The target is immunity protein 26 of a polymorphic toxin system from Bacteroidales, with this sequence: MAKRIITRIGDVFEVQLDNCKKYIQYIANDMTQLNSNVIRAFVEEYPLGYSPILENITAGKVDFYAHTVLRWGIQSGLWYKVGRISFEEDVNVLFRTYDEDGYVPVSKRWLVWKINQPMKFVGELRGENRDAEIGLVINPDEIFERIKSGVYKTRFPCF

The site spans the target's N-terminal loop, the strands and loop from Y26 to N37, a helix bearing R71, W72 and Q75, and the stretch from G135 to E142, plus a few neighbouring residues.

The binder is a nanobody, numbered sequentially along its chain rather than by an antibody scheme, and it starts as: QVQLQESGGGLVQPGGSLRLSCAASGFAFIKRINYWVRQAPEKGLEWVSTIFGRINMKYYKDSVKGRFTVSRDNAKNTLYLQMNSLKPEDAAQYYCATLEVSEDQYEYRGQGTQVTVSS

Each variant is compared with the reference, meaning the best design so far. All structures and effects on binding are computed predictions, plausible perhaps, but never measured.

The first variant, E103D+D104E in CDR3, is inferior by the score to the starting design. The two acidic residues trade places, which changes their reach but preserves the charge. Neither design is placed reliably on the target, so contacts cannot explain the difference.

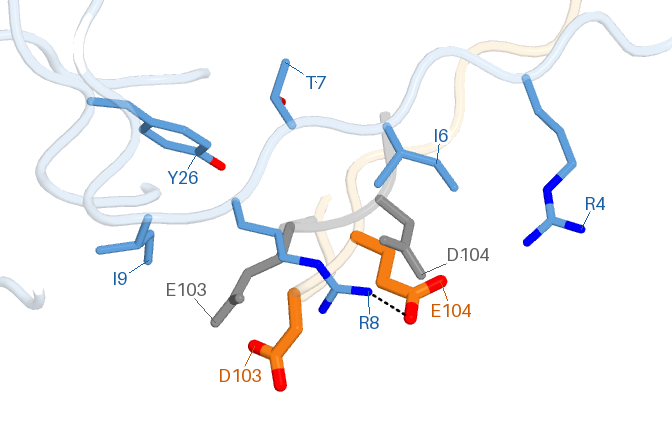
E103D+D104E near target R4, T7 and R8, with old side chains in gray, new ones in orange and target residues in blue. Here and below, any dashes link polar atoms that lie close in one sampled model; the text goes by what most predictions agree on, which may be fewer bonds.

Pairing a CDR2 substitution with one in CDR3, I55R+E103D, is predicted to be deleterious. A hydrophobic side chain becomes positively charged and an acid is shortened. The binding mode is still uncertain, leaving no contacts to interpret, and the starting design remains the reference.

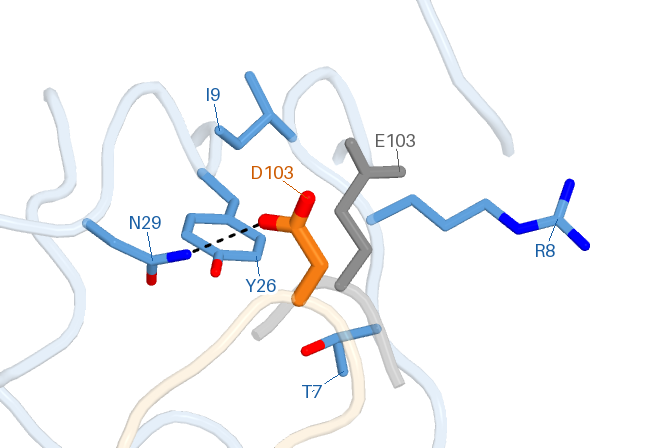
The E103D substitution near target T7, R8, I9 and Y26.

Y106T, in CDR3, is superior by the score and becomes the reference. The nanobody now has a credible placement, in which T106 lightly brushes target A2, K3 and R4. With so little contact from threonine, the gain may come mostly from removing a bulky ring beside the target's N-terminus.

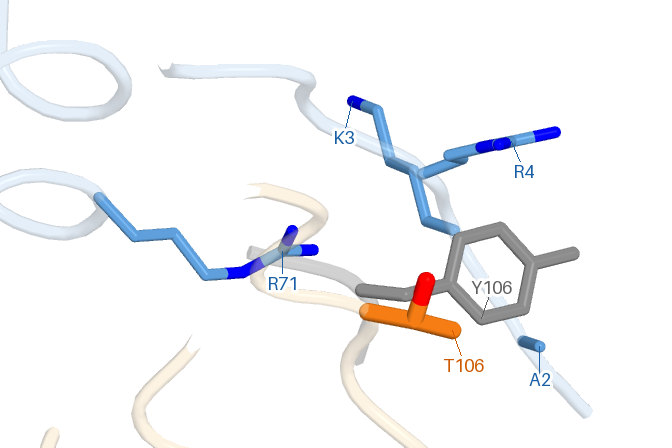
Y106T beside target A2, K3, R4 and R71.

S102T+E103D, also in CDR3, is predicted to be beneficial and is carried forward. Binder position 102 only grazes target T7, Y26 and N29 with either side chain. D103 keeps the backbone-to-backbone hydrogen bond with target T7 but gives up the glutamate's contacts with target R8 and I9. Elsewhere, binder I55 and Y59 gain packing against target L34 and V137 respectively, while CDR3 loses some contact with target N29 and N37. The added hydrophobic contact may outweigh the losses, though neither substitution can be credited alone.

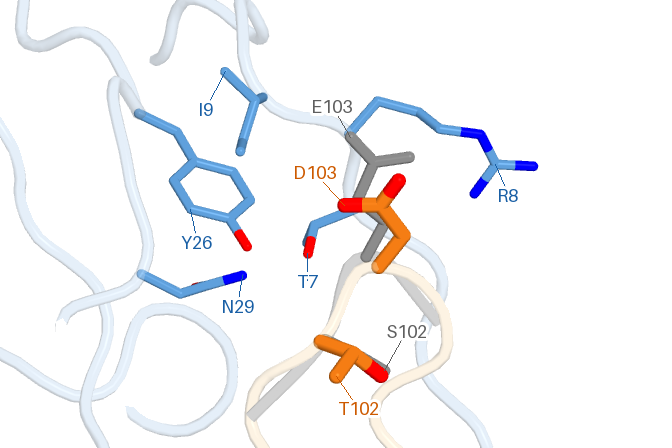
S102T+E103D with target T7, R8, I9, Y26 and N29.

The CDR3 pair T106Y+Y108L is inferior by the score. The restored tyrosine loses threonine's packing against target R4 and only skims target R71, and L108 does not keep the contact Y108 makes with target A2. The backbone hydrogen bond between binder E107 and target K3 also disappears, suggesting a looser fit along the target's N-terminus.

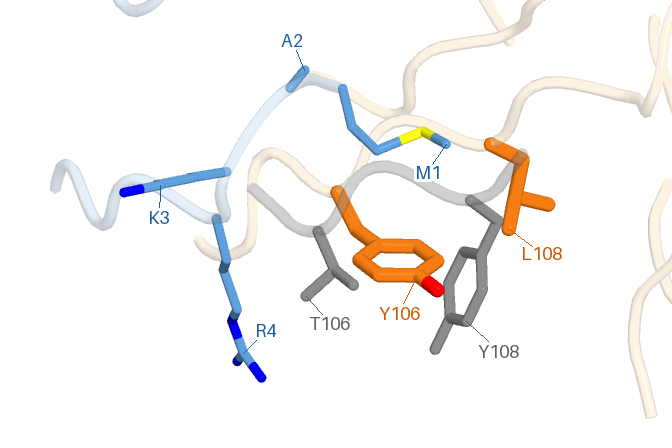
T106Y+Y108L alongside target M1, A2, K3 and R4.

On its own, I55R is predicted to be strongly deleterious. In the reference, this CDR2 isoleucine rests against target L34 and M119, whereas with arginine the nanobody has no dependable placement. A long, charged side chain probably suits this nonpolar patch poorly.

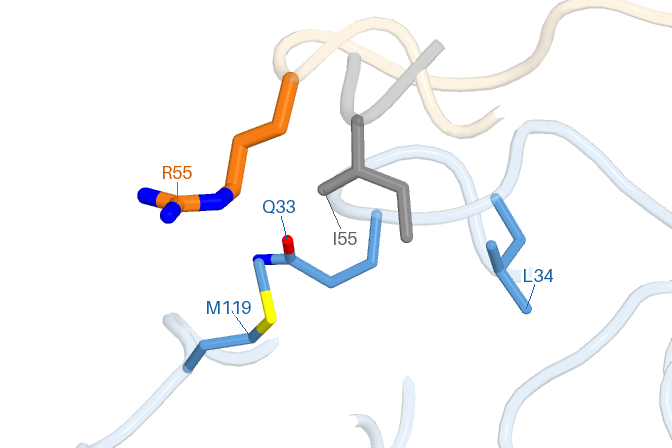
I55R with target Q33, L34 and M119.

V101T+D104W, in CDR3, is far inferior by the score. Binder V101 packs against target M31 and S36 while its backbone hydrogen-bonds to target Y26, N29 and N37, and binder D104 forms a salt bridge with target R4. The variant puts a hydroxyl into that packing and replaces the acid with a large neutral ring. Either change could explain why its position on the target becomes uncertain.

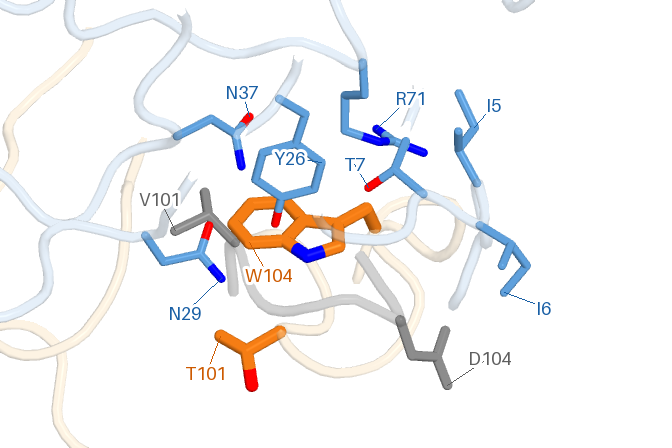
V101T+D104W laid onto the earlier design's pose, near target T7, Y26, N29, N37 and R71.

I30L+R54T, spanning CDR1 and CDR2, is predicted to be highly deleterious. Binder I30 makes only glancing contact with target N35, while R54 hydrogen-bonds to the backbone of target T32 and pairs its own backbone with that of target Q33. No reliable complex emerges for the variant, and the effects of the two substitutions cannot be separated.

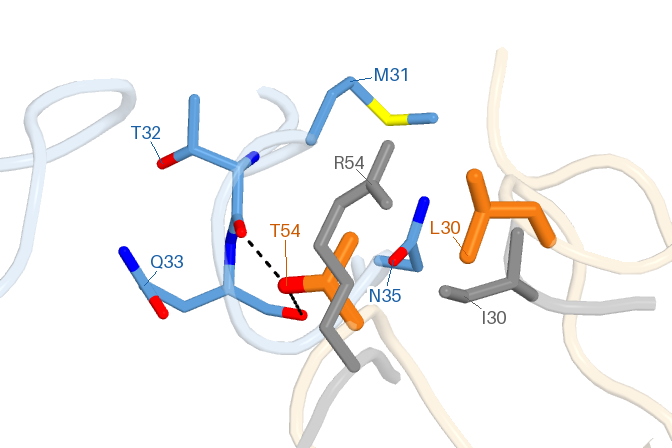
I30L+R54T near target M31, T32, Q33 and N35.

The CDR2 pair F52P+R54I is superior by the score and becomes the new reference. Where F52 lies against target V69, W72 and V137, proline meets target L34 instead. I54 exchanges arginine's hydrogen bonds for packing against target T32 and N35. Meanwhile, binder I33 shifts from target W72 to V137, and the binder's framework W47 gains contact with target W72 and Q75. Removing the phenyl ring may let these neighbours settle onto the target, but the gain belongs to the pair.

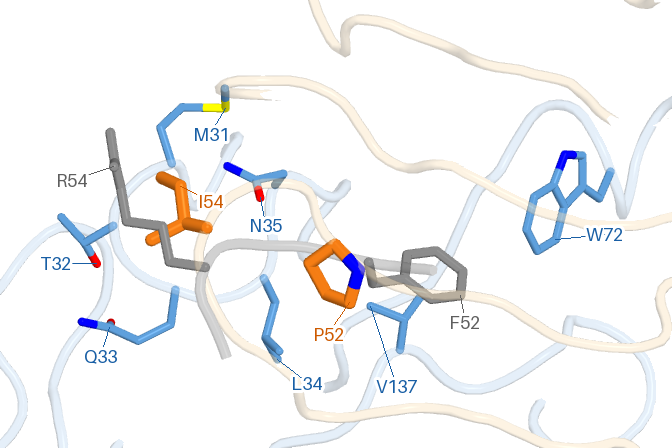
F52P+R54I with target T32, L34, N35, W72 and V137.

T106V is far inferior by the score, although it only replaces a hydroxyl with a methyl. The CDR3 threonine grazes target A2, K3, R4 and R71, and valine grazes only A2. Farther away, binder Y59 loses its hydrogen bond to target E142, and framework contacts rearrange around target W72 and Q75. A polar side chain plausibly suits the basic surroundings of position 106 better, but such faint local contacts do not explain the size of the drop.

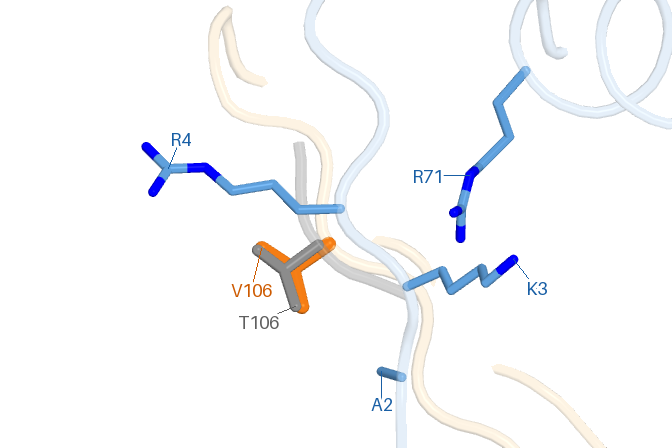
T106V beside target A2, K3, R4 and R71.

In CDR1, K31N+R32F is predicted to be strongly deleterious. Both original residues sit at the fringe of the interface, brushing target N35 and, for K31, target M31 too. Those contacts hardly account for the variant having no convincing placement, so altered loop shape or lost positive charge may be involved.

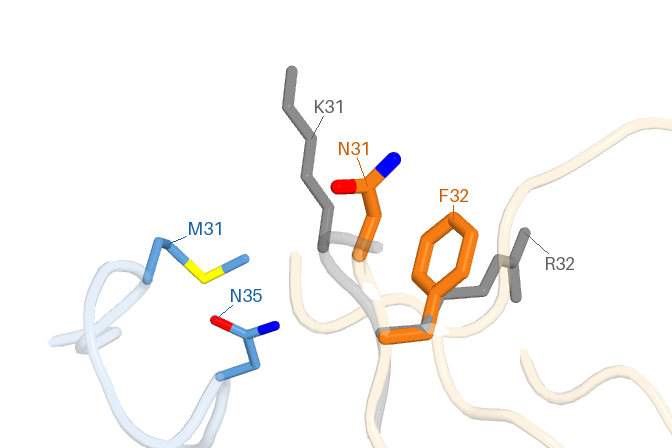
K31N+R32F near target M31 and N35.

K31N+T50M is also far inferior by the score, again without a trustworthy binding mode. Binder T50, in CDR2, lies just within reach of target W72, V137 and N139, where a longer methionine might crowd the interface. K31N is shared with the previous variant, which makes it a suspect, but it is never tested alone.

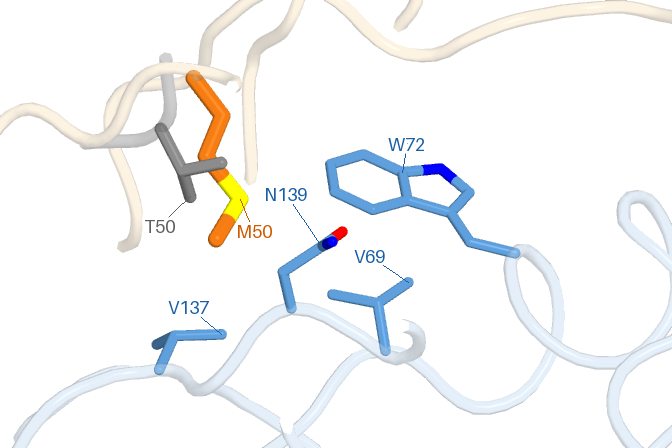
The T50M substitution with target V69, W72, V137 and N139.

T106Q+Y108S, in CDR3, is predicted to be beneficial and is kept in the reference. Q106 makes only marginal contact with target R4, and S108 gives up the tyrosine's packing against target A2. No new contact explains the gain, though two polar side chains may suit this edge of the interface. The result suggests that the ring at 108 is dispensable, and points to T106Y as the likelier burden in T106Y+Y108L.

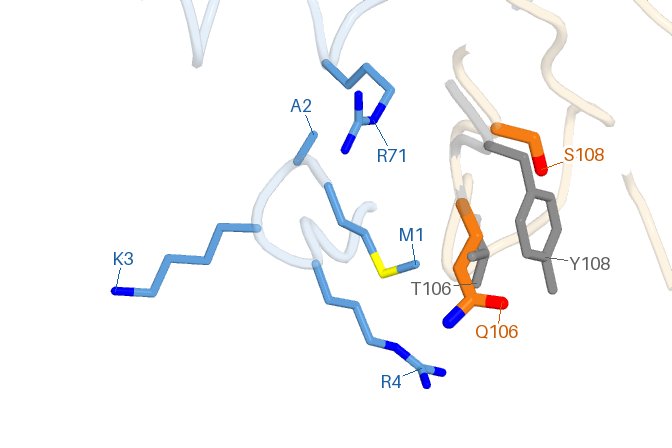
T106Q+Y108S alongside target A2, K3, R4 and R71.

Back in CDR2, P52I+I54D is far inferior by the score. I52 reaches target L34, N35 and V137, but D54 retains only a faint contact with target T32. Binder I33 loses target V137 and binder W47 loses target W72 and Q75, while CDR1 gains contacts with target M31 and N35. The cost could come from I52 displacing its neighbours, from a charge replacing the packing of I54, or from both.

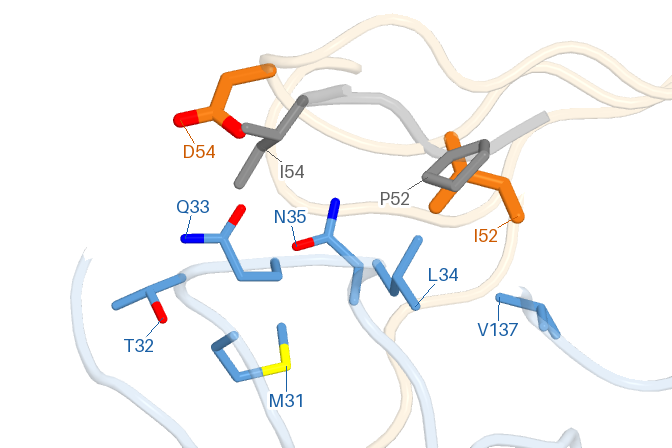
P52I+I54D with target T32, L34, N35 and V137.

The single substitution P52T is predicted to be deleterious. Threonine keeps the packing against target L34 and adds hydrogen bonds to that residue's backbone and to target N35. However, binder T50 loses its packing against target W72 and V137, as does binder I54 against target T32. Proline may hold CDR2 in a shape that is worth more than the extra hydrogen bonds.

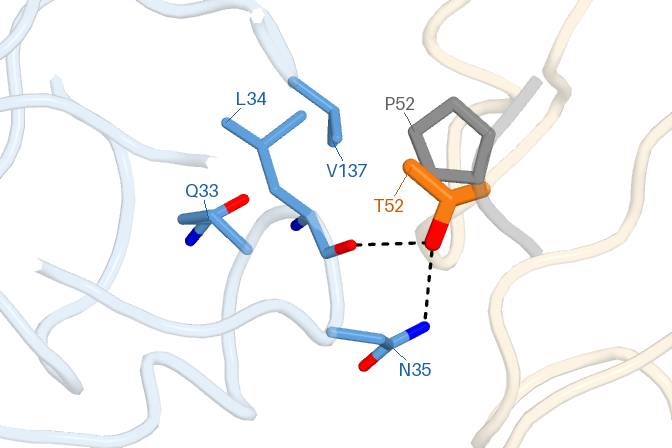
P52T with target Q33, L34, N35 and V137.

The best design overall carries F52P+R54I+S102T+E103D+Y106Q+Y108S. It is far superior by the score to the start and has a confidently predicted interface. Its sequence is: QVQLQESGGGLVQPGGSLRLSCAASGFAFIKRINYWVRQAPEKGLEWVSTIPGIINMKYYKDSVKGRFTVSRDNAKNTLYLQMNSLKPEDAAQYYCATLEVTDDQQESRGQGTQVTVSS

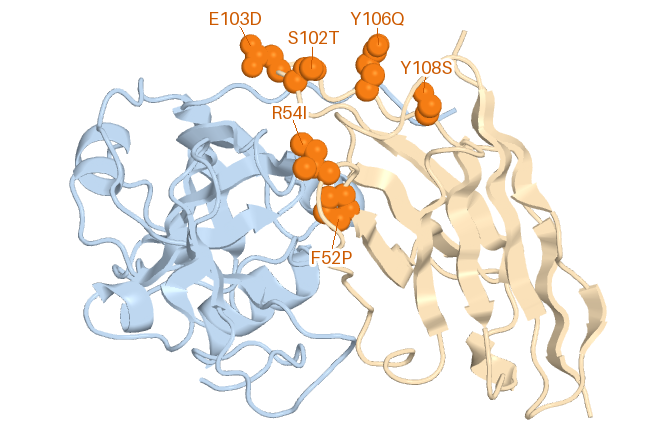
The whole final complex, with the target in pale blue, the binder in pale orange and side chains that differ from the start as orange spheres.

The predictions favor a binder with a largely hydrophobic face. Binder Y35, W47 and T50 gather around target W72, I33 covers target V137, and M57 packs among target T97, Y98, L136 and F156. Binder Y59 adds both packing and a hydrogen bond to target E142. These roles come from the modelled structure, as none of these positions is substituted alone. Against target T32 to N35, the favored CDR2 has proline at 52 and isoleucines at 54 and 55.

In CDR3, the predictions favor keeping nonpolar V101 against target N29, N35 and S36, acidic D104 opposite target R4, and Q105 hydrogen-bonded to target T7 and Y26. Binder position 106 does best with a polar, non-aromatic side chain such as threonine or glutamine. Single substitutions argue against tyrosine or valine at 106, arginine at 55 and threonine at 52. Paired ones advise, less firmly, against an acid at 54, replacing V101 and D104, or disturbing binder positions 30 to 32.